User: The target is the B12-binding domain of trimethylamine corrinoid protein from Methanosarcina barkeri.

Target sequence: LGTVAIGTIEGDIHSIGKDIVASMLNIAGFKVVDLGRDVPINTFVEKVKELKPQVVASSALMTTTMVNQIQIEEQLKEAGVRDQVKTMVGGAPVTQDWADKIGADIYGESANDAVAKVKAALNV

Starting binder: SEMIEKNAKMAIKLFKELRDKFKGEDRKKYRKAKRNLKKLKVDDPIKAIEELKEAFQLLADIYKDYW

Computed backbone of the complex, before any changes:
Amino acid sequence: LGTVAIGTIEGDIHSIGKDIVASMLNIAGFKVVDLGRDVPINTFVEKVKELKPQVVASSALMTTTMVNQIQIEEQLKEAGVRDQVKTMVGGAPVTQDWADKIGADIYGESANDAVAKVKAALNV
Amino acid sequence: SEMIEKNAKMAIKLFKELRDKFKGEDRKKYRKAKRNLKKLKVDDPIKAIEELKEAFQLLADIYKDYW
Repeated sequence: LGTVAIGTIEGDIHSIGKDIVASMLNIAGFKVVDLGRDVPINTFVEKVKELKPQVVASSALMTTTMVNQIQIEEQLKEAGVRDQVKTMVGGAPVTQDWADKIGADIYGESANDAVAKVKAALNV
Repeated sequence: SEMIEKNAKMAIKLFKELRDKFKGEDRKKYRKAKRNLKKLKVDDPIKAIEELKEAFQLLADIYKDYW
């Protein structure tokens, strides 16, 4: 159905929620490349270039780490690849308003919502 | 079948990590889900995928605030 790269943002070591989302996407038929946790911002960009996924997703569970989701957006633009991928953000402090503010394409409120929105965004 | 086995191992790991969040009646769901995952057979992939979906739905319900 498409490829999703997903990881927990740099500075953040929480993985349980991201692991649930990753598995649910995989079971739904997506190829999921799990980057792990505490994933450097530039690794998200490198994986977009390497894998050319349809979606790159980041999880942040602290207000101090969610600011790094901005850097994913900016570094994708700087690398010239922002338009070839949809970005998804999630995590306990992350909101739709935050996603809109940073320019992310998809806000996943829950694991179920994230799967549904990835399917909708990719028209599958 | 590698997808099924990988996600079954992940589900078992997550049930162990979230054990303390399964309280009361949810403890029965936890025990049943762990038993089913240990018995999961990849030679019936439709049933295996349904069991995996049920397991991850339970995990998502219990850990709903923290993806």

Advisor: Every structure and outcome here comes from computational prediction, not laboratory measurement.

User: Round 1 makes the binder replacements L40I/D65N/Y66Q. What happens?

Advisor: L40 is off the interface, while in the binder's tail D65 grazes target A92 and Y66 rests against target L61 and A92. The variant comes out slightly ahead in the prediction and becomes the parent for further replacements. N65 meets target S110 and hydrogen-bonds to N112 and, backbone to backbone, A111; Q66 only brushes target G17. The new bonds may help, but no replacement is tested alone.

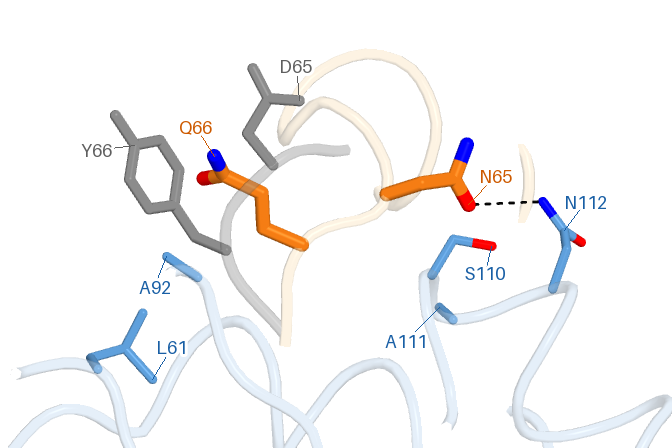
Y66Q and D65N, old side chains gray and new orange, with target L61, A92, S110, A111 and N112 in blue. The close-ups each come from a single predicted structure, whose polar contacts are dashed; the text goes by what most predictions agree on, which may be fewer bonds.

User: What about K34V/V42P in round 2?

Advisor: Neither K34, in helix 2, nor loop residue V42 holds the target. The pair slightly outperforms in silico and is kept. Both positions stay off the interface, though binder L14 gains target I20, suggesting an indirect effect.

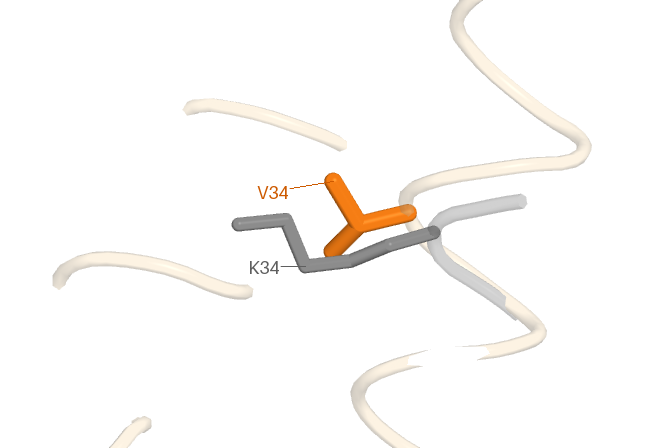
K34V, with no target residue close enough to draw.

User: Round 3 tries E5R/E17Q.

Advisor: Of these helix 1 residues, only E17 reaches the target, skimming I16. The prediction is about level, so the parent stays. Q17 settles against target I16, while contacts elsewhere are both gained and lost.

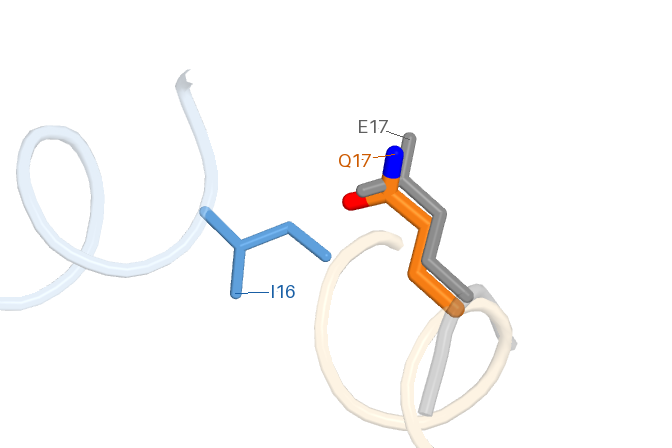
E17Q beside target I16.

User: And round 4, K32R/A33V/Y63H?

Advisor: K32 and A33 lack lasting target contacts; Y63, in helix 3, covers target I16, G17 and I20. Predicted binding hardly changes, and nothing is kept. H63 retains target I16 and I20, so a smaller ring seems sufficient.

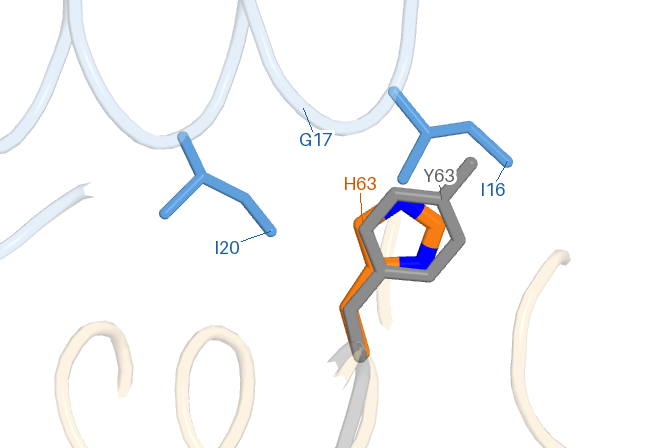
Y63H with target I16, G17 and I20.

User: What does E17M/N65K do in round 5?

Advisor: E17 skims target I16, and N65 bonds to target A111 and N112. The variant ties in silico and is set aside. M17 leans on target I16 and K65 disengages; new contacts from binder Q66 to target G91, A92 and V94 may compensate.

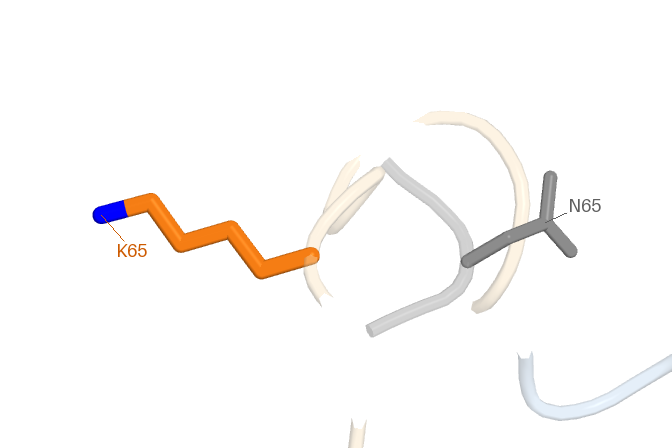
N65K, with the old binder overlaid on the new pose.

User: Round 6 is N7I/N65M/W67H.

Advisor: N7 hydrogen-bonds to target S23 and N26, and N65 to A111 and N112. W67 fills a target pocket including I6, V21, M88 and V89, bonding to S59 and G108. This combination falls far behind in the prediction and is dropped. I7 keeps only target I27, while M65 and H67 lose their hold. Losing polar bonds and nonpolar burial together probably explains it.

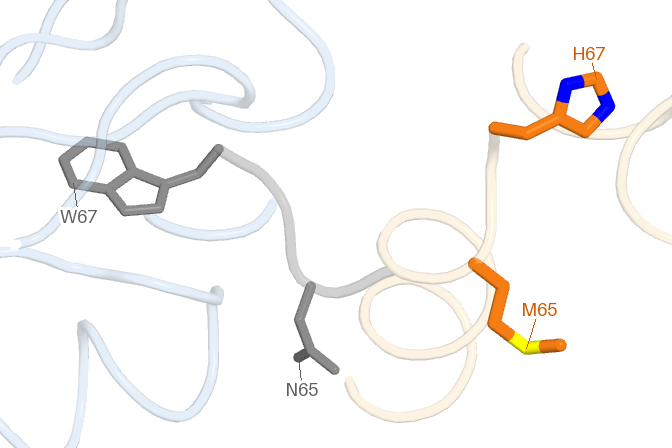
W67H and N65M, with the old binder overlaid on the new pose.

User: How does A11G/E17Q/Q66Y fare in round 7?

Advisor: A11 is off the interface; E17 and Q66 graze target I16 and G17, respectively. Computed binding is similar, and the parent stands. Q17 meets target I16 and Y66 regains L61 and A92, perhaps offset by binder W67 losing target I6 and S58.

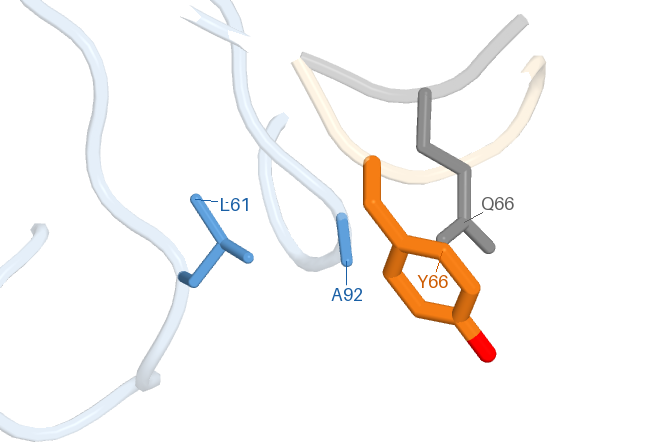
Q66Y with target L61 and A92.

User: Round 8 brings N7H/N65D/W67F.

Advisor: N7 and N65 supply hydrogen bonds, and W67 occupies the pocket. The set is predicted to weaken binding and is discarded. H7 preserves the bonds to target S23 and N26, but D65 loses its own. F67 stays in the pocket, losing contacts including target V89 and the G108 bond. The tail replacements are the likelier cause.

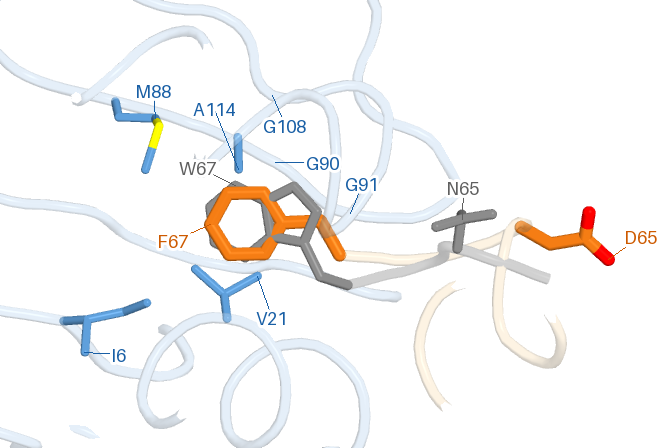
W67F and N65D with target I6, V21, M88, G90, G91, G108 and A114.

User: What follows from K9R/Y63H in round 9?

Advisor: K9 has no stable target partner, and Y63 covers target I16, G17 and I20. The pair edges slightly ahead in the prediction, becoming the parent. H63 keeps target I16 and I20, and R9 stays unengaged. Contacts do not explain the gain.

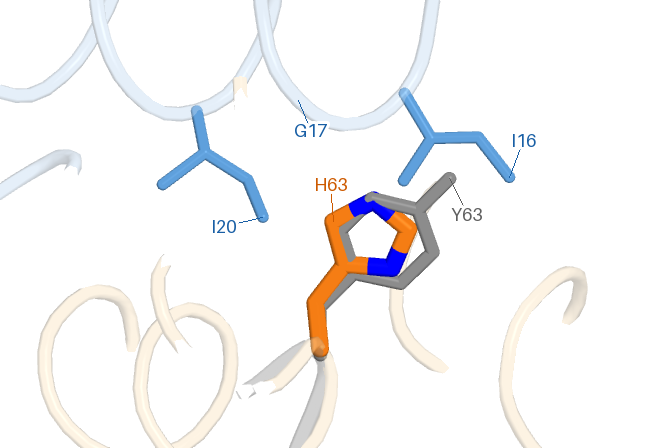
Y63H beside target I16, G17 and I20.

User: And N65T/W67M in round 10?

Advisor: N65 bonds to target A111 and N112, while W67 fills the pocket. The computed result is roughly even, leaving the parent in place. T65 touches target G17 and A111. M67 contacts target V21, M88, V89, G90 and G108 and keeps the backbone bond to S59, suggesting that a flexible nonpolar chain can fit here.

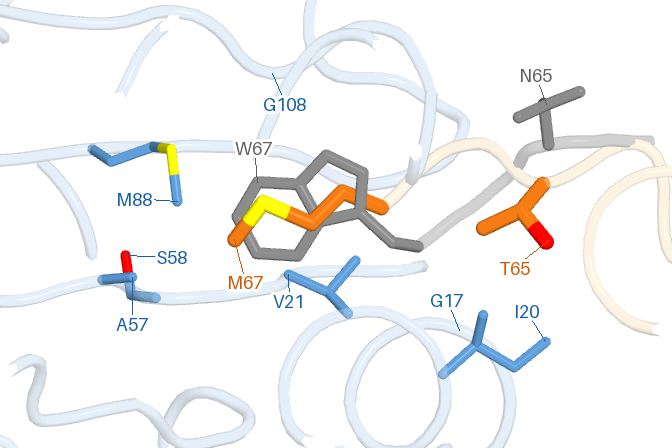
W67M and N65T with target G17, I20, V21, A57, S58, M88 and G108.

User: Round 11 combines P42V/H63Y/N65G.

Advisor: P42 is off the interface, H63 contacts target I16 and I20, and N65 engages target S110 through N112. The variant underperforms in silico and is dropped. Y63 regains target G17, but G65 keeps only the A111 backbone bond, and helix packing thins. Glycine may loosen the tail, though the two reversions could also matter.

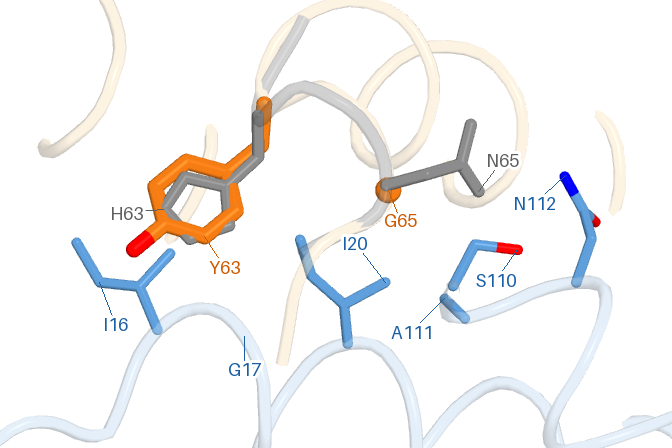
N65G and H63Y with target I16, G17, I20, S110, A111 and N112.

User: What about round 12, A11G/E17Q/D43E?

Advisor: Only E17 reaches the target, lightly, at I16. These replacements are predicted to strengthen binding slightly and are carried forward. Q17 packs against target I16, and binder N7 against target S23. Neutral glutamine may suit a nonpolar neighbor, yet E17Q brings no gain in its earlier combinations, so credit is uncertain.

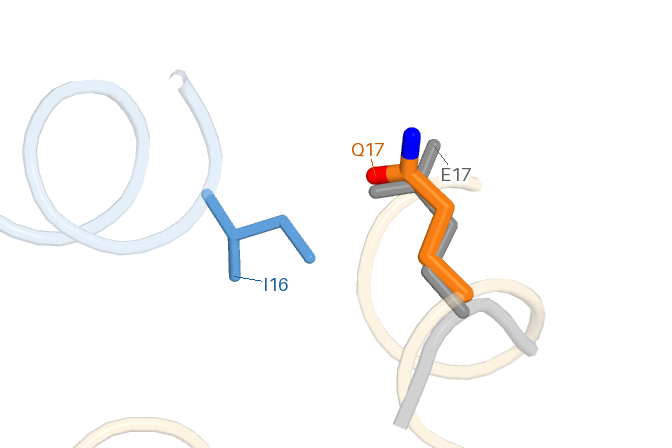
E17Q next to target I16.

User: Round 13 tries K6E/N65D.

Advisor: K6 brushes target N26, and N65 bonds to target A111 and N112. The prediction barely moves, so the parent remains. E6 disengages and D65 merely grazes target E109 and S110, suggesting that those bonds are dispensable here.

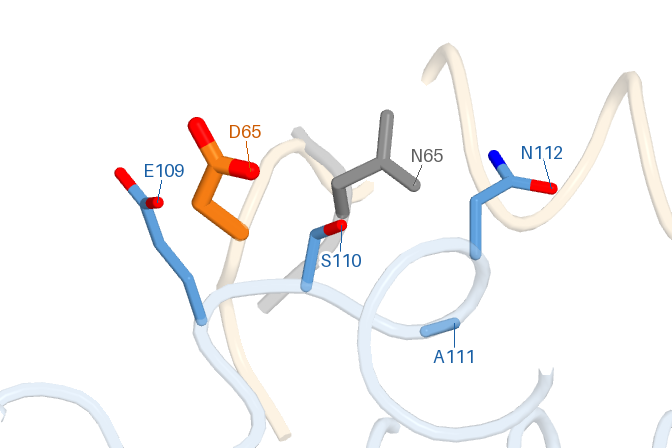
N65D with target E109, S110, A111 and N112.

User: How about Q17E/H63Y/W67F in round 14?

Advisor: Q17 and H63 share target I16, and W67 sits in the pocket. This variant comes out behind in the prediction and is not kept. E17 eases off target I16, Y63 adds G17, and F67 again loses V89 and the G108 bond. Phenylalanine's smaller, rigid ring may fit less well, although its effect is not isolated.

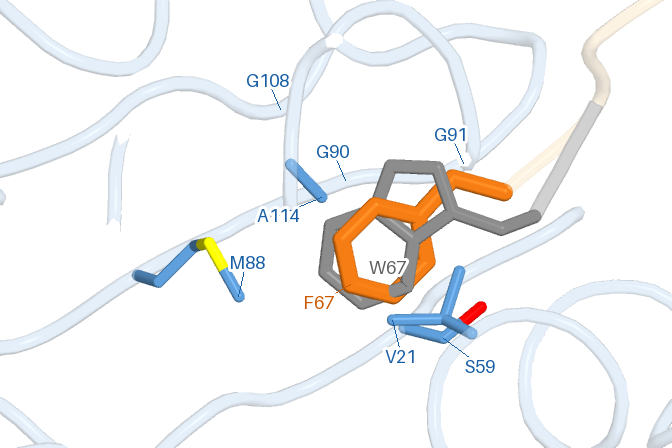
W67F with target V21, S59, M88, G90, G91, G108 and A114.

User: Round 15 is L58F/Q66Y.

Advisor: L58, in helix 3, has no lasting target contact; Q66 skims target G17 and A92. Predicted binding weakens, and the parent stays. Y66 rests on target A92, while F58 remains unengaged. Since Q66Y is tolerated in round 7, the bulkier F58 may be disturbing the binder's own packing.

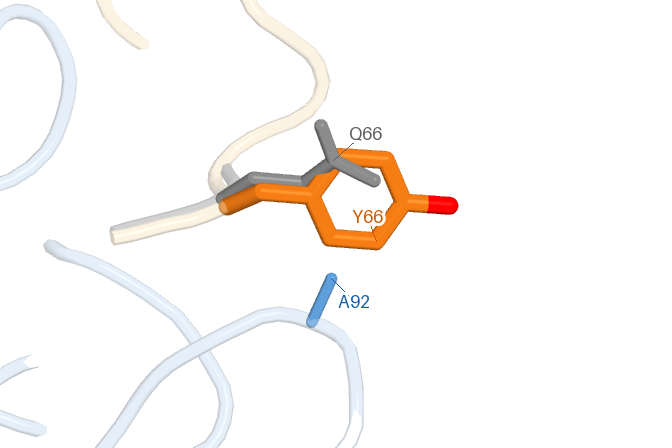
Q66Y beside target A92.

User: And N36L/L58F in round 16?

Advisor: Both original residues lie off the interface. The pair underperforms in silico and is discarded. Neither new residue engages the target, but binder N7, M10 and Q17 lose packing against target S23, D19 and I16, respectively. Shifted helices are plausible, with L58F again a suspect.

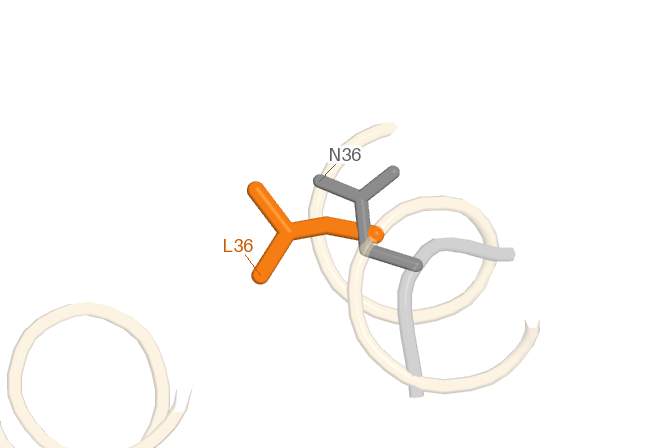
N36L, with no target residue within drawing range.

User: What does F56T/W67M do in round 17?

Advisor: F56 spans target S23, M24 and I27, and W67 fills the pocket. The variant lands far behind in the prediction and is dropped. T56 keeps only target I27, and M67 leaves the pocket for target A92. Methionine fits in round 10, so it may depend on support such as F56's broad nonpolar face.

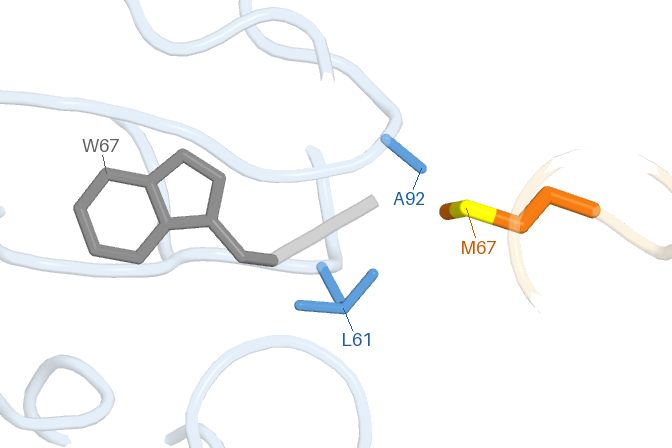
W67M with target L61 and A92, the old binder overlaid on the new pose.

User: Round 18 makes D20P/A33V.

Advisor: Neither original residue holds the target. The outcome is essentially unchanged in silico, and the parent is retained. P20 and V33 also stay off the interface, which may explain the tolerance.

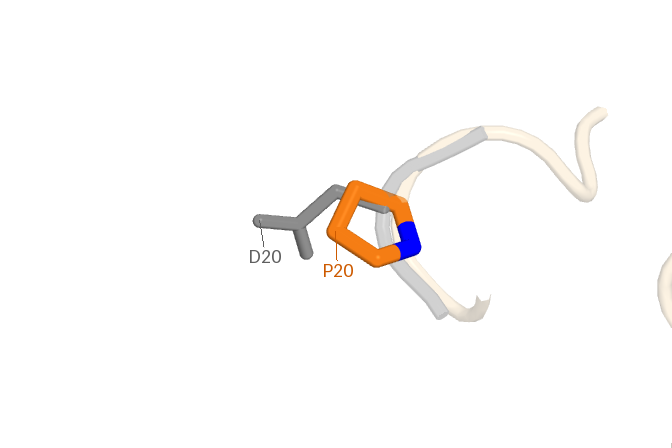
D20P, with no target residue near enough to show.

User: Which design is best overall, and what does this target want?

Advisor: The round 12 design comes out far ahead of the start in the prediction, with a confidently modelled interface. It carries K9R/A11G/E17Q/K34V/L40I/V42P/D43E/Y63H/D65N/Y66Q.

Final binder: SEMIEKNARMGIKLFKQLRDKFKGEDRKKYRKAVRNLKKIKPEDPIKAIEELKEAFQLLADIHKNQW

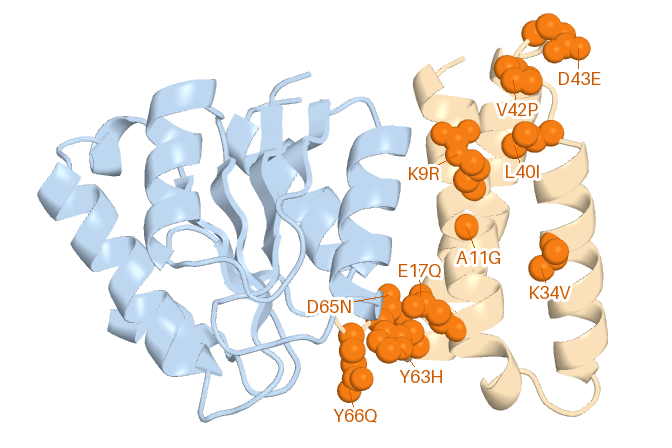
The final complex, with the target pale blue, the binder pale orange and side chains differing from the start as orange spheres.

The predictions favor a large nonpolar anchor at binder position 67, preferably tryptophan, in the target pocket around V21, M88 and V89. They also favor broad coverage of the target helix from I16 to I27, using the binder's bulky F56, nonpolar M3, M10, L14, L18 and L59, and histidine or tyrosine at 63. Binder position 7 appears to suit a hydrogen-bonding side chain facing target S23 and N26. Binder N65 and Q17 add contacts through neutral amides but seem replaceable.

The predictions argue against histidine or phenylalanine at binder position 67, shrinking 56 and 67 together, glycine at 65 and phenylalanine at 58. Each warning comes from combined replacements, so individual effects remain inferences.